How can a nanobody grip a surface where charged side chains and exposed backbone are interspersed with small nonpolar patches? Any polar group it covers needs a partner to replace the water it loses. That is the problem at this site on quinone oxidoreductase 1.

Target sequence: MIGTGRTAMGILLFADLGPDDVVLVPAAAGGIGTLLVQYARNAGATVIGLAGGPAKTARVAANGADLALDHTDPAWPERAAAYRGKVTVVFDGVGGEVARASVALLAPGGKHLVFGWSADGIKGGGPYVVEGVTESVLGEKMLRRAGGPDPIRTLELRALAEASAGRLTPAVHRFPLAEAAAAHRALENRGTTGKVVLEP

Starting nanobody: EVQLVESGGGLVQPGGSLTLSCAASGFTFSDYVMAWYRQAPGKKRELVAGVKTDGFTYYMDSVKGRFTISRDNAKNSVYLQMNSLRAEDTAVYYCAAKDRYEPGFEYWGQGTLVTVSS

Here is the predicted structure of the unmutated complex.
Amino acid sequence: MIGTGRTAMGILLFADLGPDDVVLVPAAAGGIGTLLVQYARNAGATVIGLAGGPAKTARVAANGADLALDHTDPAWPERAAAYRGKVTVVFDGVGGEVARASVALLAPGGKHLVFGWSADGIKGGGPYVVEGVTESVLGEKMLRRAGGPDPIRTLELRALAEASAGRLTPAVHRFPLAEAAAAHRALENRGTTGKVVLEP
Amino acid sequence: EVQLVESGGGLVQPGGSLTLSCAASGFTFSDYVMAWYRQAPGKKRELVAGVKTDGFTYYMDSVKGRFTISRDNAKNSVYLQMNSLRAEDTAVYYCAAKDRYEPGFEYWGQGTLVTVSS
Repeated sequence: MIGTGRTAMGILLFADLGPDDVVLVPAAAGGIGTLLVQYARNAGATVIGLAGGPAKTARVAANGADLALDHTDPAWPERAAAYRGKVTVVFDGVGGEVARASVALLAPGGKHLVFGWSADGIKGGGPYVVEGVTESVLGEKMLRRAGGPDPIRTLELRALAEASAGRLTPAVHRFPLAEAAAAHRALENRGTTGKVVLEP
Repeated sequence: EVQLVESGGGLVQPGGSLTLSCAASGFTFSDYVMAWYRQAPGKKRELVAGVKTDGFTYYMDSVKGRFTISRDNAKNSVYLQMNSLRAEDTAVYYCAAKDRYEPGFEYWGQGTLVTVSS
């Protein structure tokens, strides 16, 4: 929870989510995406989540998304047609064509918040960026927004408060210690959902 | 035409309880997110609680644990059970409705006054 939760809290500083928001999360089955879906639902927002394949899509719906779509289906933007021009925030950890299609759903004045991209997004040339719409939120920019003498600690405490209150629950994968290299690769490739815990 | 009609407001002592009701008509109720907002004199209107079309509920921090929102799709009604009332809960309470596909609340009732005073 702490590292993934800290990052999610930092991303959320760039959006003041409420019941009037329509939030799109393209990597919604990932560790950060899981928390963003939960937080947005808790704030009363309408939540659209994307993931690859039916198993991950089902988990996104179970995690509280109002609409969960499989982004490996190239028709997924048509299945989100009711939200065209109505999305207020895109939380983009994916990049590439999925990011482009997601940004095409934004309302005027909507926010495209970029915090990374997947290995597939790297093959597609990195993050998708639209001048005046896209904002990269990681790094020093996030720390300045969190503020105070210890902004990392501030974000950690907020993540712990949400978890202790039961408002955020991370996904957990467990690997035997002998498979630590596989766990590392899974985190790098976003092949698992949620937190990966190494067991002795 | 869309109508939201609130009822159940009144004068109550601190620590007391009230139940607000909102009867809705003019739209397919089960397709709408329902919420209660409140506005105290001289203050801006603020969200109190909401309930989504799937029954998920959400609350502002200051009322969490004291207030419970619920909906009855068969009666086209939404309710707010208010317990452990405090003076700062004094406000006009408004029922609001949002199509689940729209970003904002477009339908509002006329409001019902809740006064918490000894």

All structures and binding outcomes here are predicted by a model, not measured in an assay. Each variant is compared with the working design, the best so far. At first this is the starting nanobody, which has no reliable placement on the target.

Q: What does F56R do in the binder's CDR2 loop?

A: It is disfavored by the calculation. Neither the aromatic original nor the cationic replacement yields a dependable pose, so contacts cannot explain the difference. F56 stays.

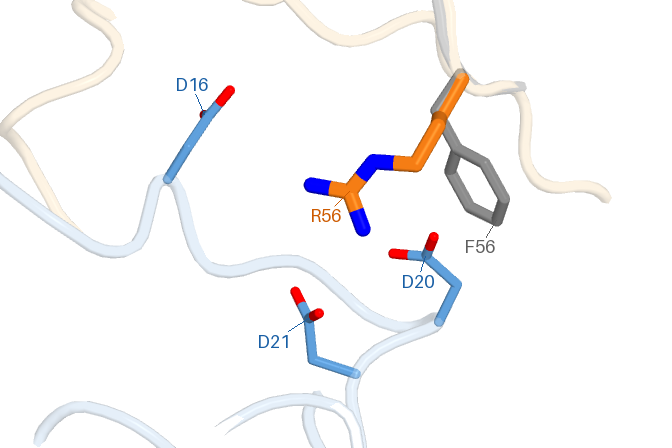
F56R near target D16, D20 and D21, with the old binder laid onto the new pose (old side chain gray, new orange, target residues blue). Throughout, dashed lines are the polar contacts of just the one model drawn; the discussion ignores those that don't recur across predictions.

Q: What about R100L and Y101L together in CDR3?

A: The predicted effect is positive, and both enter the working design. A defined pose emerges: L100 lies against target T46 and D66 and makes a backbone hydrogen bond to T46, a strand residue, while L101 meets target Y83. Nonpolar side chains may suit this patch, but neither mutation can be credited alone.

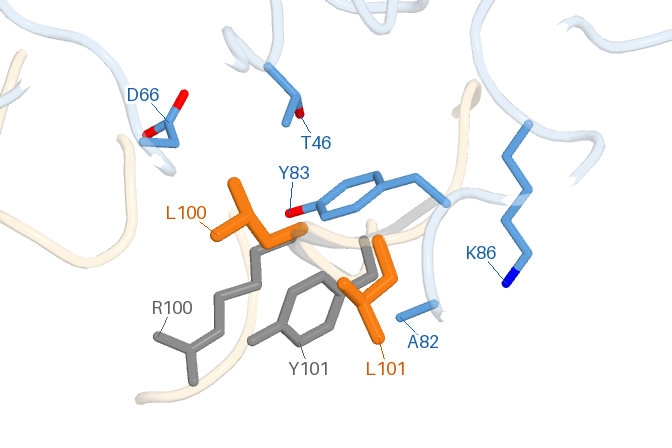
R100L and Y101L with target T46, D66, A82, Y83 and K86.

Q: How does F56H fare in CDR2?

A: It is far inferior by the score and is dropped. F56 rests against R41 and N42 on a target helix, whereas the histidine variant cannot be placed reliably. A smaller, more polar ring probably covers those side chains less well.

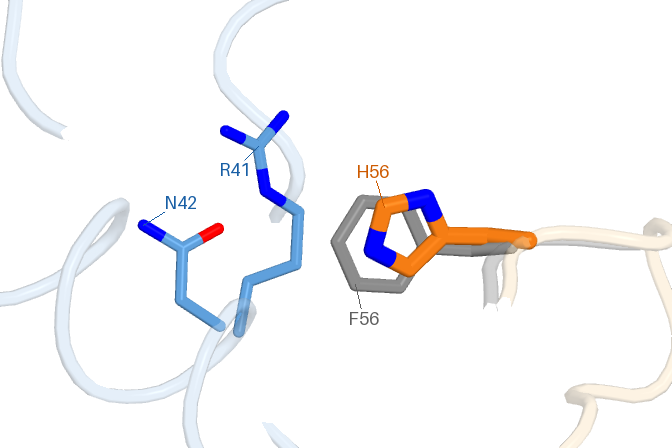
F56H laid onto the earlier pose, with target R41 and N42.

Q: What follows from Y58F, which removes a hydroxyl in CDR2?

A: The calculation strongly favors it, and it is carried forward. The ring keeps its contacts with target P19 and G44 and adds A43, while binder K98 gains contact with target P19 and D20. Losing the hydroxyl may let the ring settle closer without burying a polar group.

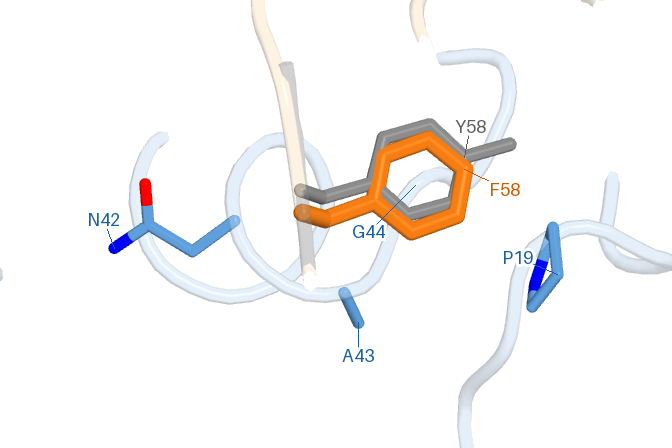
Y58F with target P19, N42, A43 and G44.

Q: With F58 in place, what does F56R do?

A: It is predicted to destabilize the complex greatly, so F56 remains. The ring's contact with target R41 and N42 gives way to an uncertain pose. Bringing a positive charge toward R41 is a plausible cost.

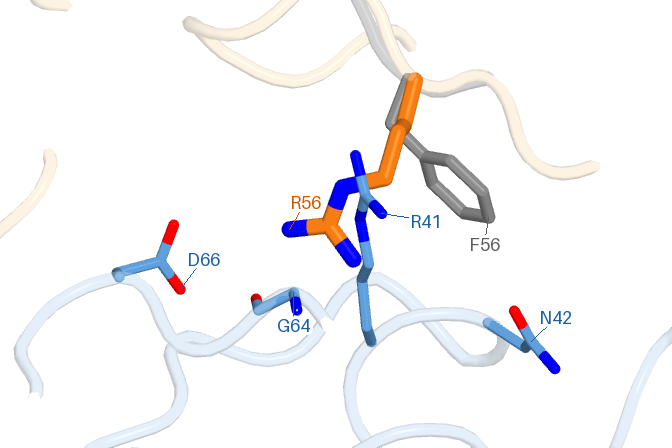
F56R laid onto the earlier pose, with target R41, N42, G64 and D66.

Q: What is the effect of K98F in CDR3?

A: It is computed to be highly unfavorable. K98 lies along target P19 and D20 and hydrogen-bonds to T46; with phenylalanine, no clear binding mode remains. A rigid ring cannot donate that bond and may fit poorly where a flexible chain does. K98 is kept.

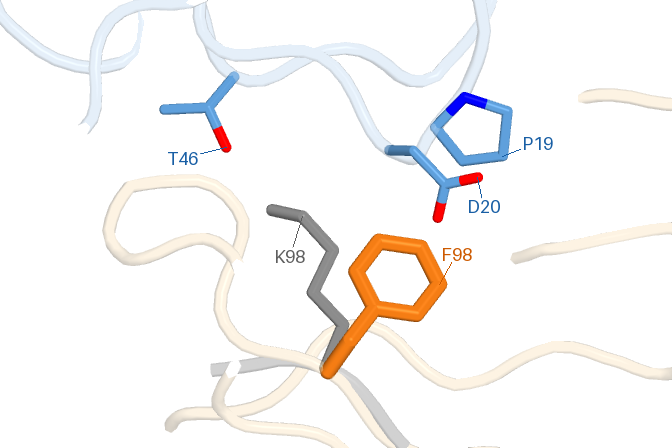
K98F laid onto the earlier pose, with target P19, D20 and T46.

Q: And F105L, further along CDR3?

A: The predicted effect is strongly negative, and F105 stays. Its ring touches P19 in a target loop, while the leucine variant has no settled pose. Proline often stacks against aromatic faces, so hydrophobicity alone may be insufficient.

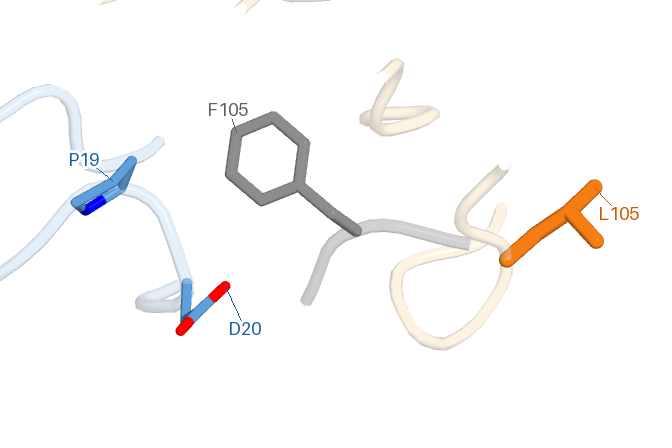
F105L laid onto the earlier pose, with target P19 and D20.

Q: What happens with L101F in CDR3?

A: This variant is superior by the score and becomes the working design. Leucine reaches only target Y83, but phenylalanine also spans T46, I48, D66 and L67. Broader coverage of this partly hydrophobic patch seems to outweigh the contacts lost between binder F58 and target A43, and between binder P103 and target V22.

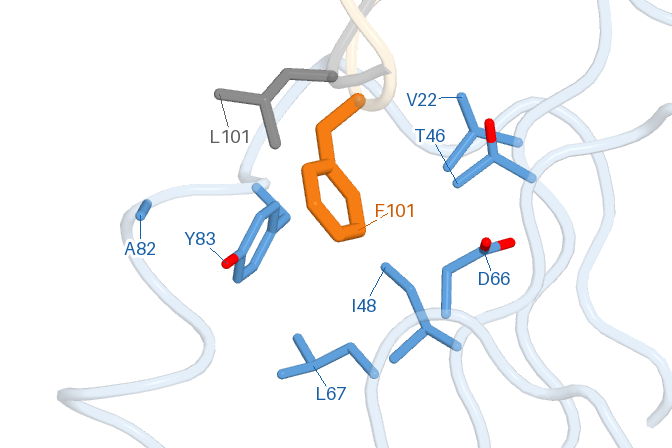
L101F with target V22, T46, I48, D66, L67, A82 and Y83.

Q: How does F105L fare alongside F101?

A: Again it is heavily disfavored by the calculation and set aside. With the ring that meets target P19 removed, the pose becomes unreliable. The wider contact at binder position 101 apparently cannot compensate.

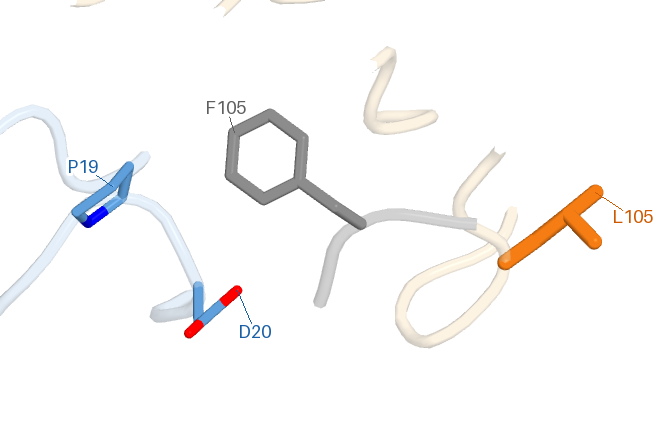
F105L overlaid on the earlier pose beside target P19 and D20.

Q: What comes of pairing F56I in CDR2 with P103N in CDR3?

A: The pair is far inferior by the score and is not adopted. I56 retains target R41 but loses N42. N103 keeps proline's contact with target K86, hydrogen-bonds to its backbone and reaches T88. Binder K52 and F58 gain contact with target G44 and A43, respectively, but binder G104 loses its backbone hydrogen bond to target D20. The losses may outweigh the additions, though neither mutation is isolated.

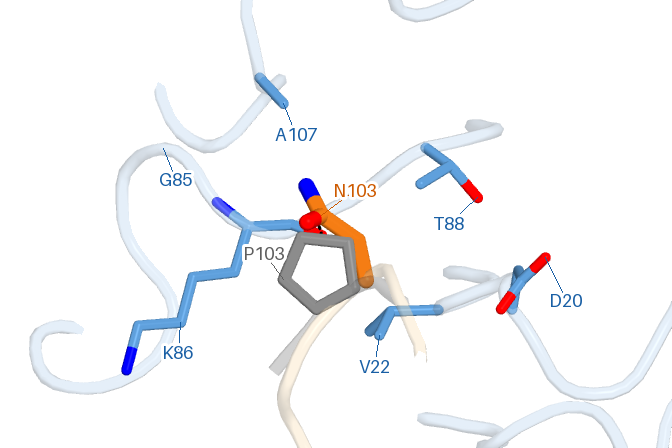
P103N with target D20, V22, G85, K86, T88 and A107.

Q: What if arginine enters both loops, as F56R and F101R?

A: A large destabilization is predicted, so both phenylalanines stay. R56 forms a salt bridge with target D66 and a hydrogen bond to the target G64 backbone, but loses N42 and sits against the like-charged R41. R101 retains only target Y83 from the patch its predecessor covers. The new polar bonds probably cannot repay the repulsion and lost packing.

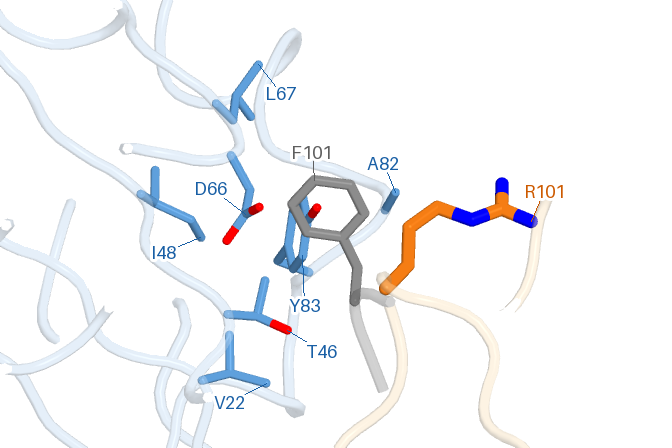
F101R with target V22, T46, I48, D66, L67, A82 and Y83.

Q: Does P103I in CDR3 change anything?

A: The predicted effect is about neutral, and P103 is retained. Isoleucine preserves the contact with target K86 and adds T88. The proline ring therefore seems dispensable, although the extra contact brings no evident benefit.

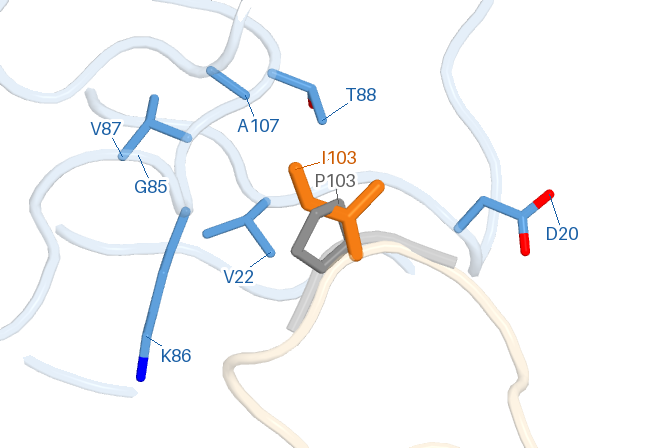
P103I with target D20, V22, G85, K86, V87, T88 and A107.

Q: What about F56L in CDR2 combined with K98T in CDR3?

A: Together they are computed to be very unfavorable, and neither is kept. F56 meets target R41 and N42, and K98 reaches target P19, D20 and T46, but the variant has no trustworthy placement. The missing ring, the shorter chain at 98, or both could be responsible.

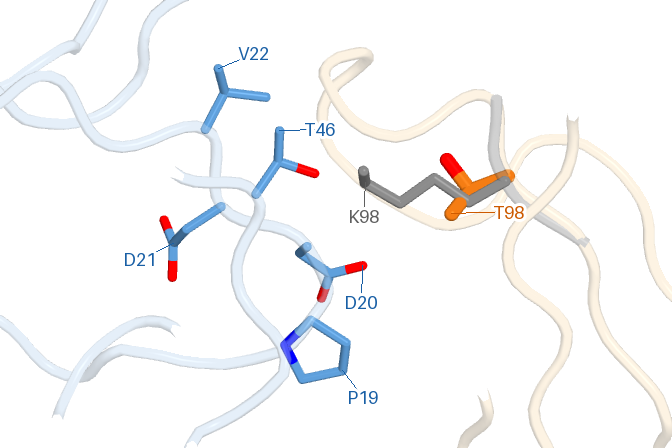
K98T laid onto the earlier pose, with target P19, D20, D21, V22 and T46.

Q: How does CDR3 respond to P103Q?

A: The mutation is disfavored by the calculation, leaving proline in place. Glutamine touches target T88 but gives up K86. Since isoleucine touches both without penalty, losing the nonpolar contact with K86 may be the cost.

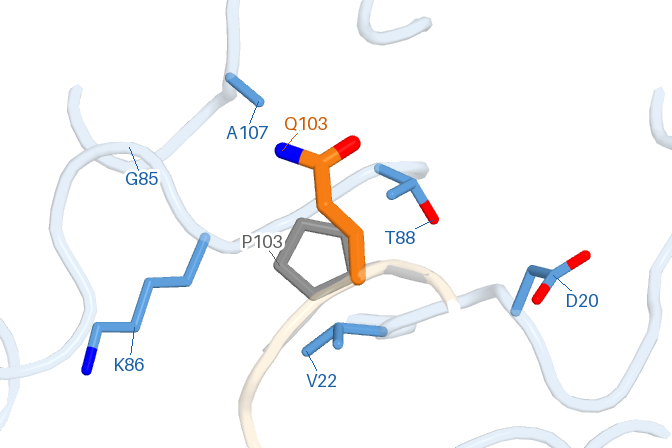
P103Q with target D20, V22, G85, K86, T88 and A107.

Q: What do the adjacent CDR3 mutations G104Y and F105V do?

A: Their predicted effect is sharply negative, and they are discarded. G104 bonds backbone to backbone with target D20, and F105 meets target P19; the variant cannot be positioned with confidence. Tyrosine may distort a turn that glycine permits, and valine lacks an aromatic face, but these effects cannot be separated.

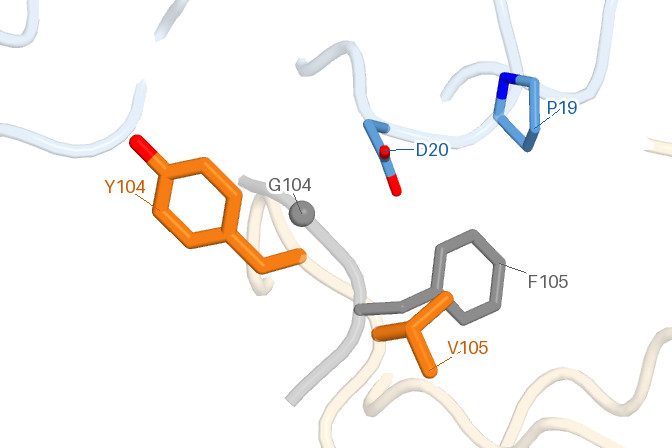
G104Y and F105V with target P19 and D20.

Q: And K52L in CDR2 with F101I in CDR3?

A: The calculation strongly disfavors this pair, so the working design stands. K52 forms a salt bridge with target D66 and hydrogen-bonds to the backbone of target A45, neither of which a leucine side chain can do. Isoleucine replaces the ring lying across target I48, L67 and Y83. Either change might explain why no dependable pose remains.

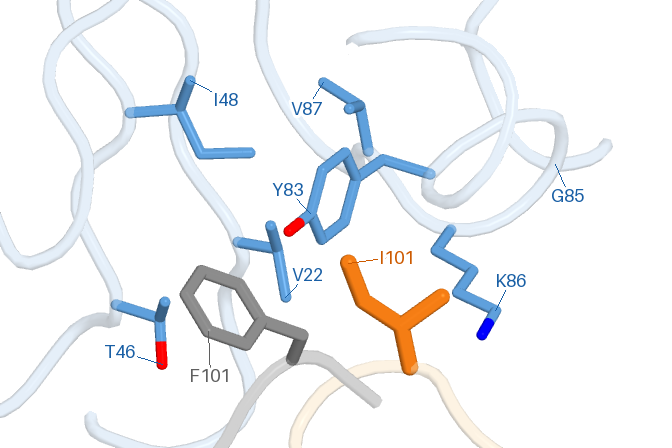
F101I laid onto the earlier pose, with target V22, T46, I48, Y83, G85, K86 and V87.

Q: What does exchanging rings through F105H do in CDR3?

A: It is predicted to destabilize the complex substantially and is not kept. Unlike F105 on target P19, histidine finds no consistent partner, and the binder shifts. Binder L100 gains a backbone hydrogen bond to target Y83, which binder P103 now touches, and binder D54 leaves the like-charged target D66. However, binder K98 loses contact with target P19 and D20. A nonpolar ring at 105 seems to hold the orientation.

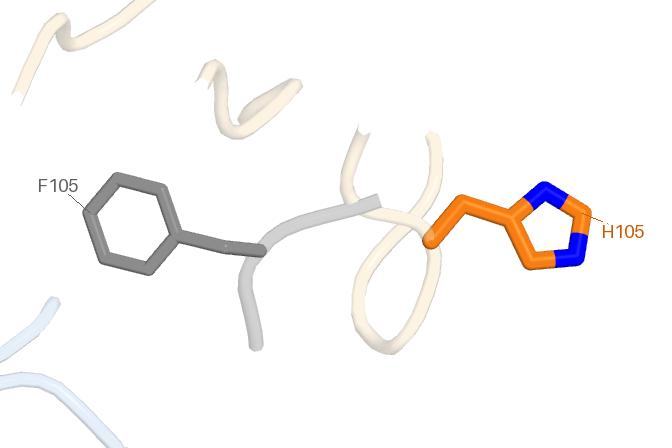
F105H with the old binder laid onto the new pose and no target residue near enough to draw.

Q: What happens when F101Y adds a hydroxyl in CDR3?

A: The variant is about equal by the score, and F101 stays. Tyrosine covers the same target residues, T46, I48, D66, L67 and Y83, and adds a hydrogen bond to the D66 backbone. That bond may only repay the cost of taking the hydroxyl out of water.

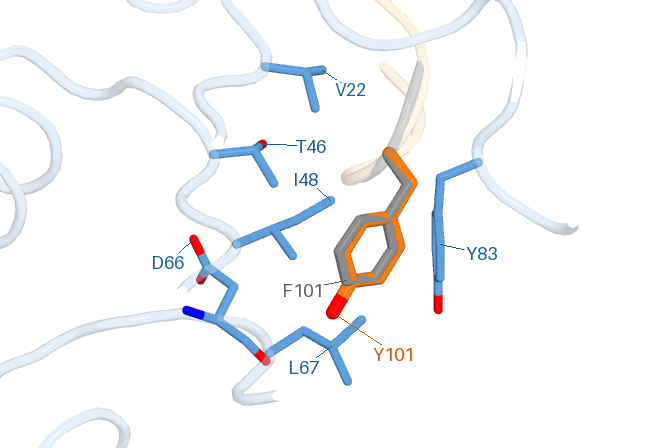
F101Y with target V22, T46, I48, D66, L67 and Y83.

The best design overall carries Y58F, R100L and Y101F, the last reached by way of leucine. It is far superior to the start by the score, and its interface is predicted with confidence.

Final sequence: EVQLVESGGGLVQPGGSLTLSCAASGFTFSDYVMAWYRQAPGKKRELVAGVKTDGFTFYMDSVKGRFTISRDNAKNSVYLQMNSLRAEDTAVYYCAAKDLFEPGFEYWGQGTLVTVSS

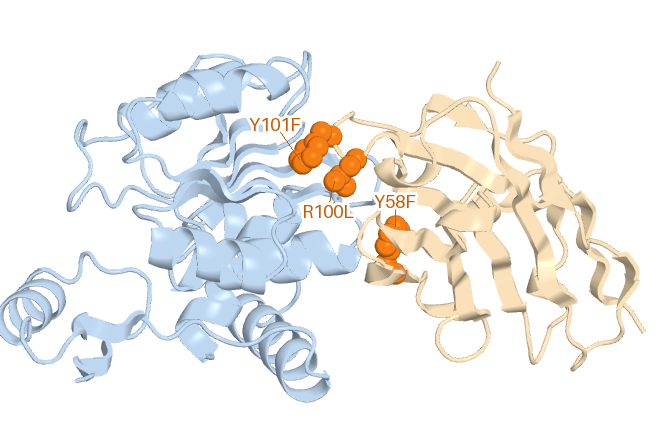
The whole final complex, with the target pale blue, the binder pale orange and side chains that differ from the start as orange spheres.

The predictions favor a binder that lays aromatic rings across this target: F56 against target R41 and N42, F58 and F105 around target P19, and phenylalanine or tyrosine at 101 over target I48, L67 and Y83. Leucine at 100 fits beside target T46, although its contribution is never isolated, and proline or isoleucine at 103 suits target K86.

The modelled polar links worth preserving run from binder K52 to target A45 and D66, from binder K98 and the L100 backbone to target T46, and from the binder G104 backbone to target D20. Binder E102 also pairs with target K86, and framework L47 touches target P19, but neither is varied. Nor are binder D54 and K64, which lie near like charges on target D66 and R167, respectively.

The predictions argue against aliphatic, histidine or arginine substitutes for the rings where these were tried, and against tyrosine at 58, phenylalanine at 98 and glutamine at 103. At this site, an added hydrogen bond or salt bridge is not expected to make up for lost aromatic packing.